# Substitutions in a minibinder against tRNA-specific adenosine deaminase

Target sequence: MNEDEYWMRQALLQAEQAYACGEVPVGCVIVRDGSLIASGHNVVISSADPSAHAEIVALRHAGSRIGNYRLVDASLYVTLEPCLMCVGAMVHARVQRLIFAATEPKAGAVCSRCEALNFDHLNHRVQWQGGVMGQQSSELLSRFFKERRSLQKSARQSS

Starting binder sequence: DNRSELEEIEKVAKEMAEYSEEGKEIYKAALEAKEKFDNDADAVVDFLTDKHPQLMIYYFYGYR

Predicted structure:
Amino acid sequence: MNEDEYWMRQALLQAEQAYACGEVPVGCVIVRDGSLIASGHNVVISSADPSAHAEIVALRHAGSRIGNYRLVDASLYVTLEPCLMCVGAMVHARVQRLIFAATEPKAGAVCSRCEALNFDHLNHRVQWQGGVMGQQSSELLSRFFKERRSLQKSARQSS
Amino acid sequence: DNRSELEEIEKVAKEMAEYSEEGKEIYKAALEAKEKFDNDADAVVDFLTDKHPQLMIYYFYGYR
Repeated sequence: MNEDEYWMRQALLQAEQAYACGEVPVGCVIVRDGSLIASGHNVVISSADPSAHAEIVALRHAGSRIGNYRLVDASLYVTLEPCLMCVGAMVHARVQRLIFAATEPKAGAVCSRCEALNFDHLNHRVQWQGGVMGQQSSELLSRFFKERRSLQKSARQSS
Repeated sequence: DNRSELEEIEKVAKEMAEYSEEGKEIYKAALEAKEKFDNDADAVVDFLTDKHPQLMIYYFYGYR
């Protein structure tokens, strides 16, 4: 198993924790020098915080742990293509590499809806690669939404 | 209602199609599912949940 697949698997374990909390199952880990710096998962609903995506949670944890918002030479692994907000946060954090699993066709701001990492006014370049364990990420999302659909149907019938 | 659910899903999928080949595949799948299941929203949504779960983020929450 290559190193990027190993760390994406750790991000998927974080996504499973979001699932268990009733959150869209997205997970993130941040790695530097082959070691885990921080992890996080989506908690938007649970924390009543529209910015509490897996990437933001992990970036905050890493910054707090290191005592510096600049995460030089860090790699960020996330199970779903980042949105515009999270791209901006990674640039401010000086993340070196972004690795993501599944694409996000509507809000994905790396290669789907727009290419926000390539905006020429940015003062930092984040290298990126998608498709690492993409099928596994999509299957987790499918399982989550199948369960949500089942609950929705049950609520209609039990009223 | 069922018509509102299908209209929203189709609108989101059509928007995705403007920006990526994956979006075009999702939009095509949505249109084919509507025809295949005779506009039964439950059947269409169940099919798309299995095939293109990223679309369901917007069906349920608007954003993740």

The target was tRNA-specific adenosine deaminase from Pseudomonadota. The site comprised a target loop around Thr103 to Lys106, a nonpolar patch including Val24, Leu141 and Phe145, and a basic helical stretch from Lys146 to Arg156. Binder helix 4 covered the patch, helices 1 and 2 met the loop, and helix 3 faced the basic stretch. All structures and effects on binding described here were computed, not measured in a laboratory.

## Round 1: Glu22Val + Arg64Lys

Binder Glu22, in helix 2, hydrogen-bonded to target Thr103 and touched Pro105. The binder's terminal Arg64 contacted target Val24, Val26 and His53 and paired with Glu55. Taken together, the substitutions appeared to disfavor predicted binding, and the starting design remained the current lead. Val22 kept only the proline contact, and Lys64 had no stable partner. Lost polar interactions at either position could have been responsible.

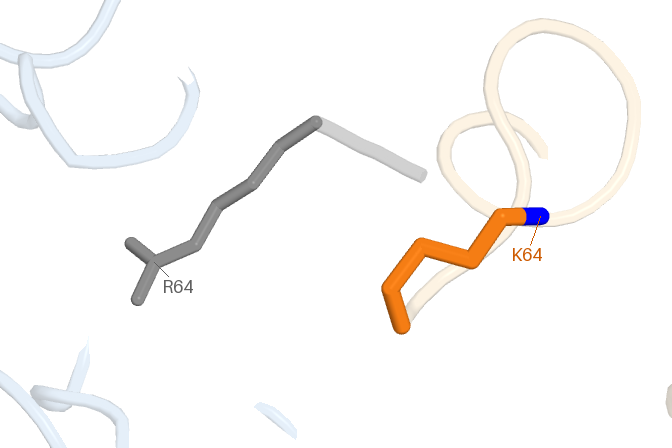
Arg64Lys, with the old binder overlaid on the new pose (old side chain gray, new orange); target residues, blue in other close-ups, were too distant to draw. Each close-up shows one of several predicted models, with close polar atoms joined by dashes; a bond that most other predictions lack is treated as absent in the text.

## Round 2: Pro53Asp

Binder Pro53, in helix 4, rested against target Ser138, Leu141 and Ser142. The Pro53Asp substitution sharply reduced predicted affinity and was discarded. The binder could no longer be placed reliably, plausibly because a carboxylate is costly to bury beside a leucine.

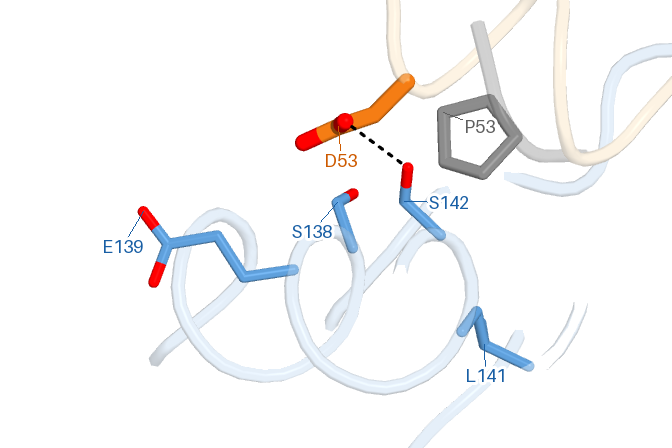
Pro53Asp with target Ser138, Glu139, Leu141 and Ser142.

## Round 3: Asp50Tyr + Ile57Leu

Binder Asp50, in helix 3, formed a salt bridge with target Lys146, while Ile57, in helix 4, contacted target Val24 and Phe145. Modelled binding moved downward relative to the current lead, which was retained. Tyr50 lost the bridge and made a backbone hydrogen bond to target Ser142. Leu57 kept its partners and added target Glu104, but binder Asp42 lost target Lys153 and Arg156. Poorer charge pairing was a possible cause, although neither substitution was tested alone.

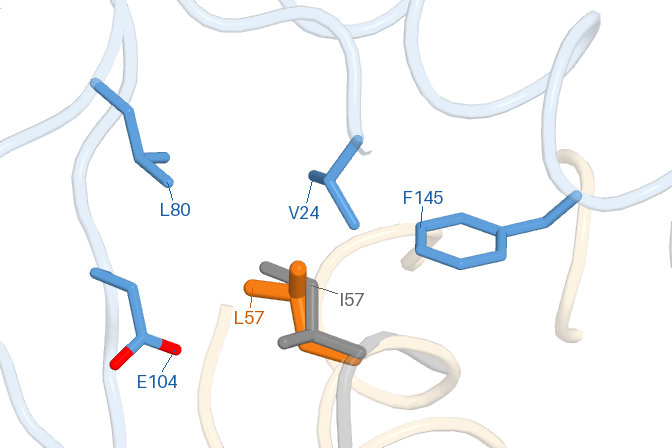
Ile57Leu with target Val24, Leu80, Glu104 and Phe145.

## Round 4: Gln54Lys + Tyr61Ala

In helix 4, binder Gln54 hydrogen-bonded to target Ser138 and the Thr103 backbone. Binder Tyr61 lay against target Val24, Ile45 and Phe145 and hydrogen-bonded to Arg148. The pair was predicted to lower affinity greatly and was dropped. No dependable pose emerged. Burying a charge, removing an aromatic ring, or both may have disrupted the interface.

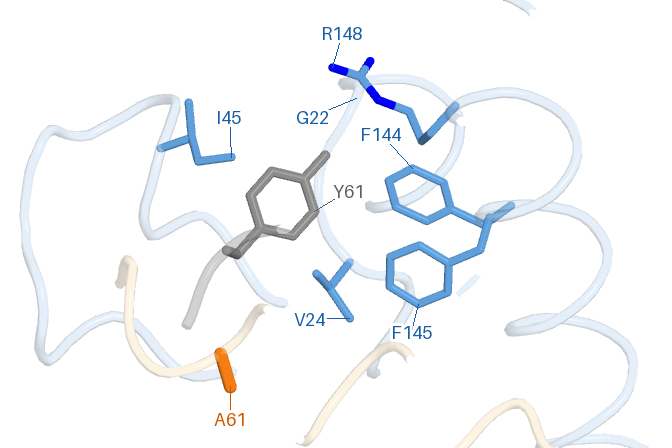
Tyr61Ala, overlaid on the earlier pose, with target residues including Val24, Ile45, Phe145 and Arg148.

## Round 5: Phe60Tyr

Binder Phe60, in helix 4, contacted target Phe145, Arg148 and Arg149. The Phe60Tyr variant showed essentially unchanged predicted binding and was not adopted. Tyr60 retained only Phe145, while small contact gains and losses occurred elsewhere. The conserved ring probably preserved the packing that mattered.

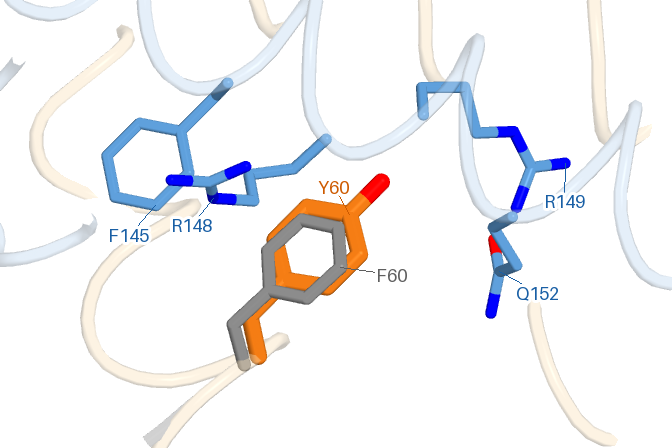
Phe60Tyr with target Phe145, Arg148, Arg149 and Gln152.

## Round 6: Glu7Lys

Binder Glu7, in helix 1, had no persistent target contact. Taken on its own, Glu7Lys appeared binding-neutral in the model and was not kept. Lys7 also found no partner, which may explain why charge reversal was tolerated. Nearby, binder Glu5 gained a salt bridge to target Arg156 without evident benefit.

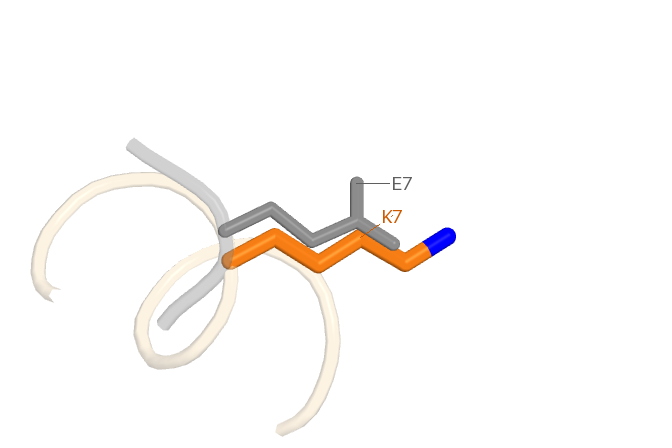
Glu7Lys, with no target residue near enough to draw.

## Round 7: Glu15Asp + Phe60Tyr

Binder Glu15, in helix 1, paired with target Lys106, and binder Phe60 lay against target Phe145, Arg148 and Arg149. The double substitution enhanced predicted affinity and became the current lead. Asp15 kept the salt bridge, and Tyr60 contacted target Phe145 and Arg148. Binder Ser20 gained a hydrogen bond to the target Pro105 backbone and contact with Ser112. Because Phe60Tyr alone had been neutral, the gain probably required Asp15, alone or in combination; its shorter side chain may have drawn the target loop closer.

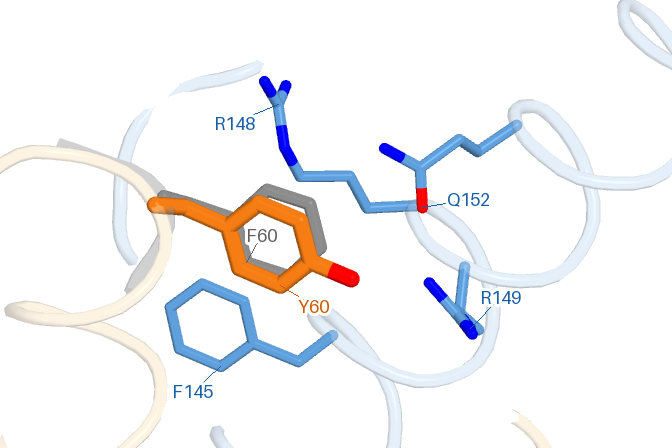
Phe60Tyr in the double variant, with target Phe145, Arg148, Arg149 and Gln152.

## Round 8: Gly23Ile + Gln54Met

Binder Gly23, in helix 2, grazed target Pro105. Binder Gln54 hydrogen-bonded to the target Thr103 backbone and touched Pro105 and Leu141. Per the model, binding moved steeply downward, and the current lead stood. The variant's placement was uncertain. Isoleucine may have crowded the loop, and methionine could not replace the amide's hydrogen bond, but these effects were not separated.

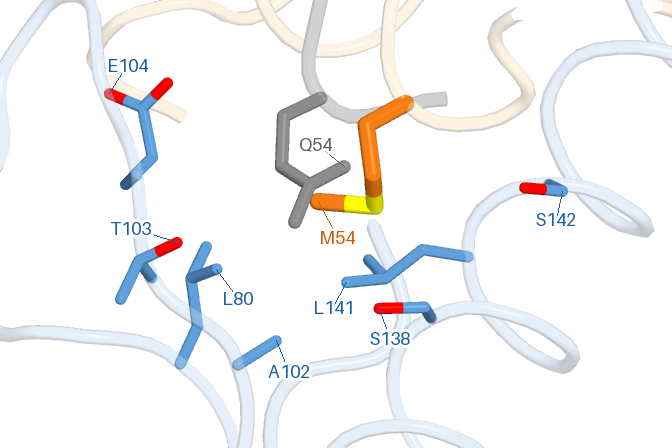
Gln54Met with target residues including Thr103, Ser138 and Leu141.

## Round 9: Tyr61Leu

Binder Tyr61 contacted target Val24, Ile45, Phe145 and Arg148, also hydrogen-bonding to the arginine. Tyr61Leu was predicted to lower affinity substantially and was rejected. The pose shifted, placing Leu61 against target Leu80, Glu104 and Phe145, and binder Ser20 and Glu22 lost their hydrogen bonds to the target loop. Hydrophobicity alone seemed insufficient without the reach and flat shape of the ring.

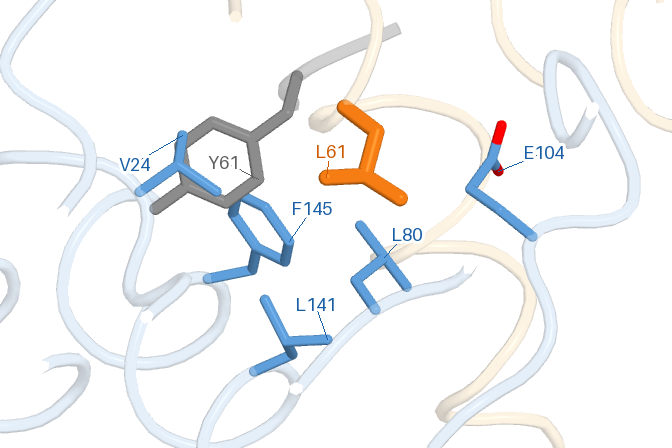
Tyr61Leu, with the old binder overlaid on the new pose, beside target Val24, Leu80, Glu104, Leu141 and Phe145.

## Round 10: Lys34Ile

Binder Lys34, in helix 2, made no lasting contact with the target. The Lys34Ile variant showed improved predicted binding and was carried forward. Ile34 was likewise unengaged, and binder Asp50 lost its packing against target Lys146. The contacts did not explain the gain.

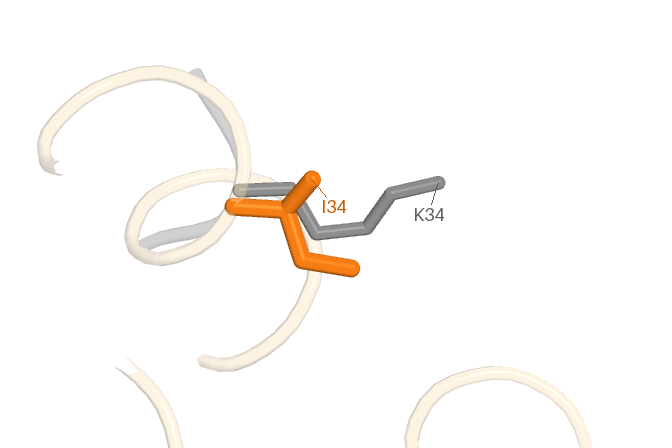
Lys34Ile, with no target residue within drawing range.

## Round 11: Ala41Gln + Tyr58Ile

Binder Ala41, in helix 3, brushed target Arg149. Binder Tyr58, in helix 4, hydrogen-bonded to target Glu104 and lay against it and Lys106. Together, the substitutions appeared to disfavor modelled binding strongly and were discarded. Gln41 remained marginal, while Ile58 kept only target Lys106, and binder Tyr19 and Ser20 each lost a loop interaction. A loosened hold on the loop was a likely cause, although a contribution from Gln41 could not be excluded.

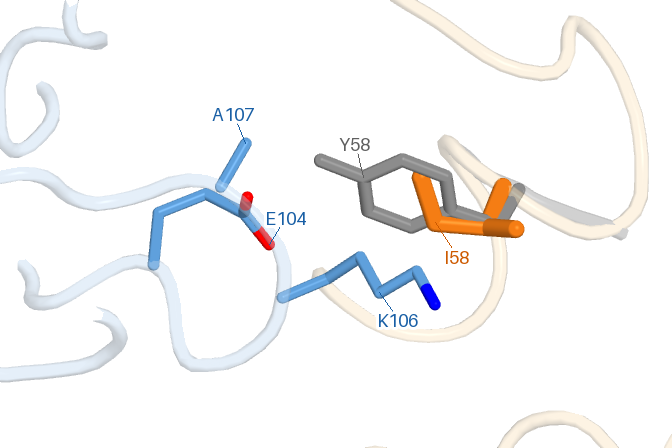
Tyr58Ile with target Glu104, Lys106 and Ala107.

## Round 12: Arg3Glu + Glu8Lys + Glu18Lys + Leu55Met

Binder Arg3, Glu8 and Glu18, in helix 1, and Leu55, in helix 4, all lacked stable target contacts. The combined substitutions enhanced predicted affinity and entered the current lead. None of the new residues engaged the target consistently, so the contacts neither explained the gain nor singled out a position.

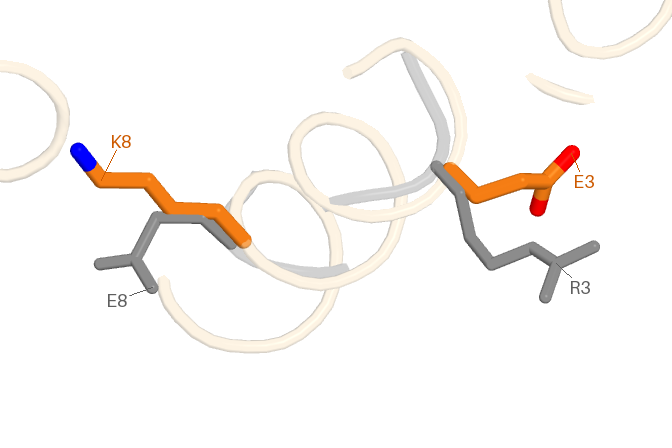
Arg3Glu and Glu8Lys, with no target residue close enough to show.

## Round 13: Glu5Asn

Binder Glu5, in helix 1, by now formed salt bridges with target Arg149 and Arg156. Computed binding after Glu5Asn moved downward, and glutamate was retained. Asn5 held neither arginine, although binder Asp46 picked up target Arg149. Negative charge at position 5 apparently suited this basic surface.

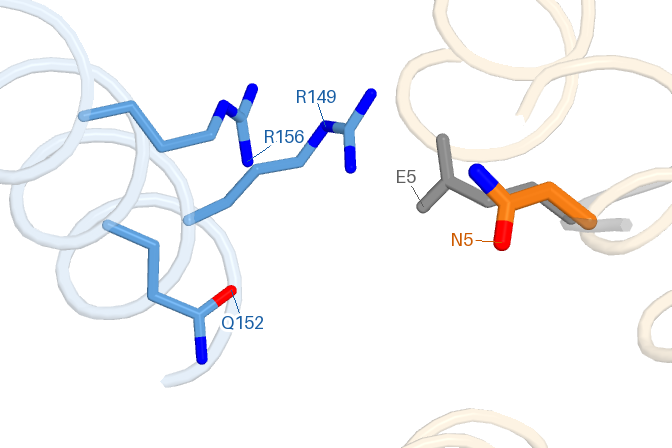
Glu5Asn with target Arg149, Gln152 and Arg156.

## Round 14: Ile26Trp

Binder Ile26, in helix 2, sat against target Pro105. Ile26Trp was predicted to lower affinity markedly and was dropped. Trp26 still touched the proline, but binder Gln54 no longer did, and binder Glu5 lost target Arg156. The bulky indole may have disturbed the surrounding fit.

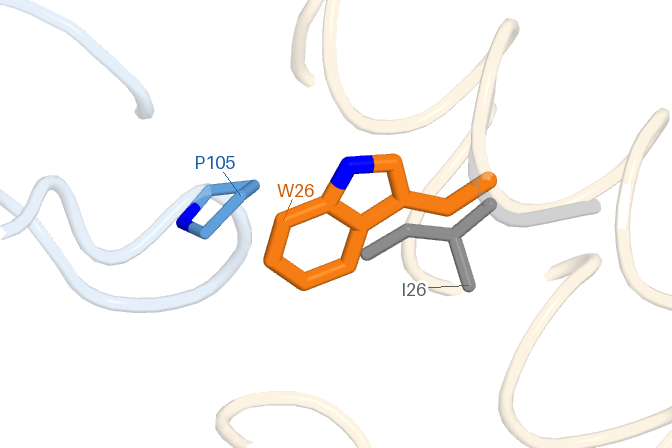
Ile26Trp with target Pro105.

## Round 15: Asp42Thr

Binder Asp42, in helix 3, formed a salt bridge with target Arg149. The Asp42Thr variant showed reduced predicted binding and was not kept. Thr42 hydrogen-bonded to the same arginine, suggesting that a neutral hydroxyl could not fully replace the charge.

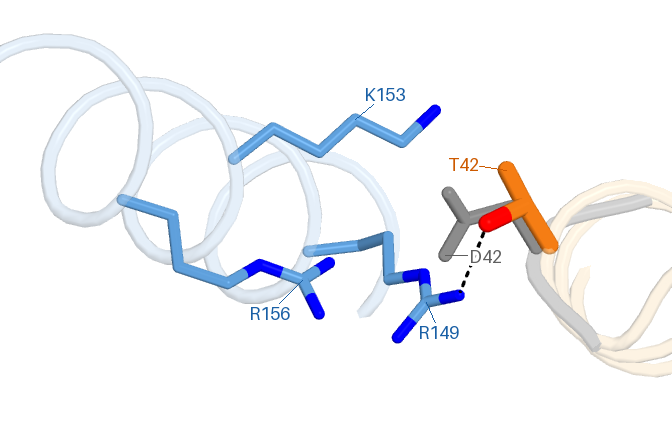
Asp42Thr with target Arg149, Lys153 and Arg156.

## Round 16: Asp42Ile

Binder Asp42, still paired with target Arg149, was next replaced by isoleucine. On its own, Asp42Ile appeared to disfavor computed binding, and aspartate stayed. Ile42 only skimmed target Arg149 and Lys153. Loss of the carboxylate was the simplest explanation for both replacements, though both were also β-branched residues in a helix.

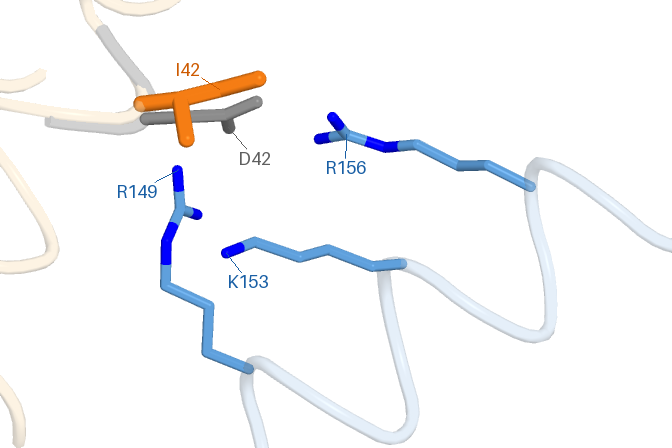
Asp42Ile with target Arg149, Lys153 and Arg156.

## Round 17: Tyr19Met + Asp50Arg + Ile57Thr + Tyr61Gln

Binder Tyr19, in helix 1, contacted target Lys106 and Arg113, and binder Asp50 paired with target Lys146. Binder Ile57 and Tyr61 both covered target Val24 and Phe145. The substitutions severely reduced predicted affinity and were rejected. No reliable pose was obtained. Charge repulsion and polar groups on the nonpolar patch were plausible causes, but no single change could be blamed.

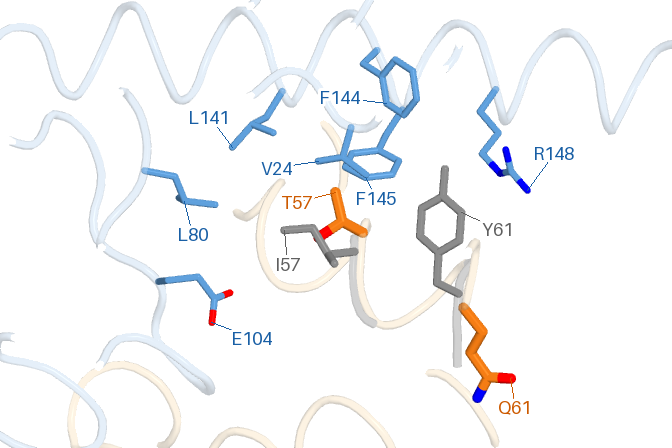
Tyr61Gln and Ile57Thr, overlaid on the earlier pose, with target residues including Val24, Leu141, Phe145 and Arg148.

## Round 18: Ser20Trp

Ser20, in a binder loop, hydrogen-bonded to the target Pro105 backbone and touched Pro105 and Ser112. Per the model, binding after Ser20Trp moved far downward, and serine was kept. Trp20 contacted target Cys111 and Ser112 without that hydrogen bond, and binder Tyr19 lost target Lys106. The position seemed to suit a small hydrogen-bond donor.

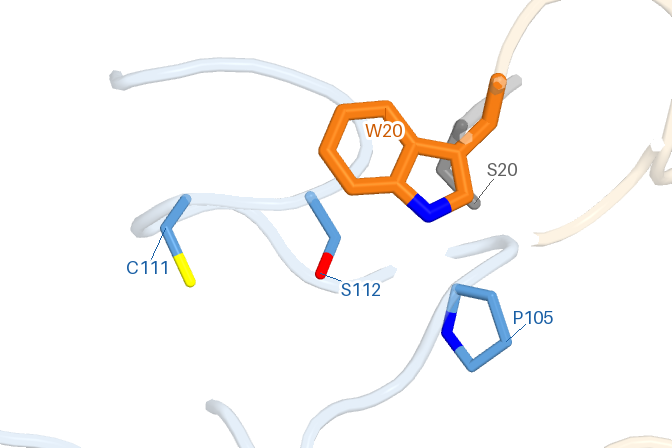
Ser20Trp with target Pro105, Cys111 and Ser112.

## The final design and the target's preferences

Final binder sequence: DNESELEKIEKVAKDMAKYSEEGKEIYKAALEAIEKFDNDADAVVDFLTDKHPQMMIYYYYGYR

The best design, from round 12, carried Arg3Glu + Glu8Lys + Glu15Asp + Glu18Lys + Lys34Ile + Leu55Met + Phe60Tyr. Its predicted binding was far better than that of the starting design, and its interface was modelled with confidence. Among the new residues, only Asp15 and Tyr60 consistently touched the target.

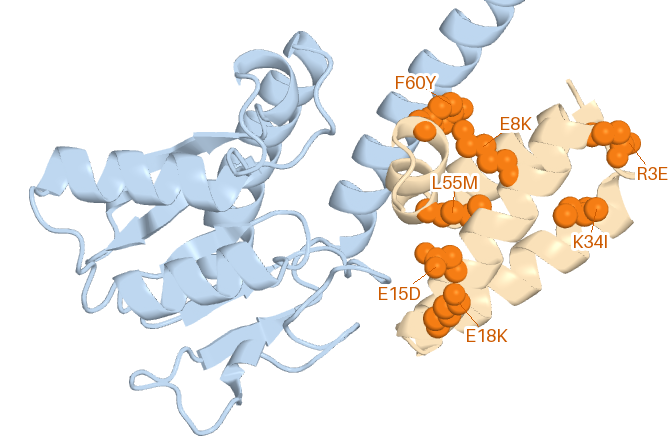
The final complex, with the target pale blue, the binder pale orange and substituted side chains as orange spheres.

On the nonpolar patch around target Val24, Leu141 and Phe145, the predictions favored binder Pro53, an aromatic ring at position 60 and Tyr61. Binder Met56 and Ile57 completed this surface, although neither was varied alone.

At the target loop, they favored Asp15 (alongside Tyr60) opposite target Lys106, with the small polar Ser20 and aliphatic Ile26 against target Pro105. Binder Glu22, Gln54 and Tyr58 supplied hydrogen bonds to target Thr103 or Glu104, but evidence for their importance came only from combined substitutions. Along the basic stretch, the predictions favored carboxylates at binder positions 5 and 42, and possibly 50.

They disfavored neutralizing those acids, placing aspartate at position 53, removing the ring at 61, or introducing tryptophan at 20 or 26. Some substitutions outside the interface also improved predicted binding, for reasons the contacts did not reveal.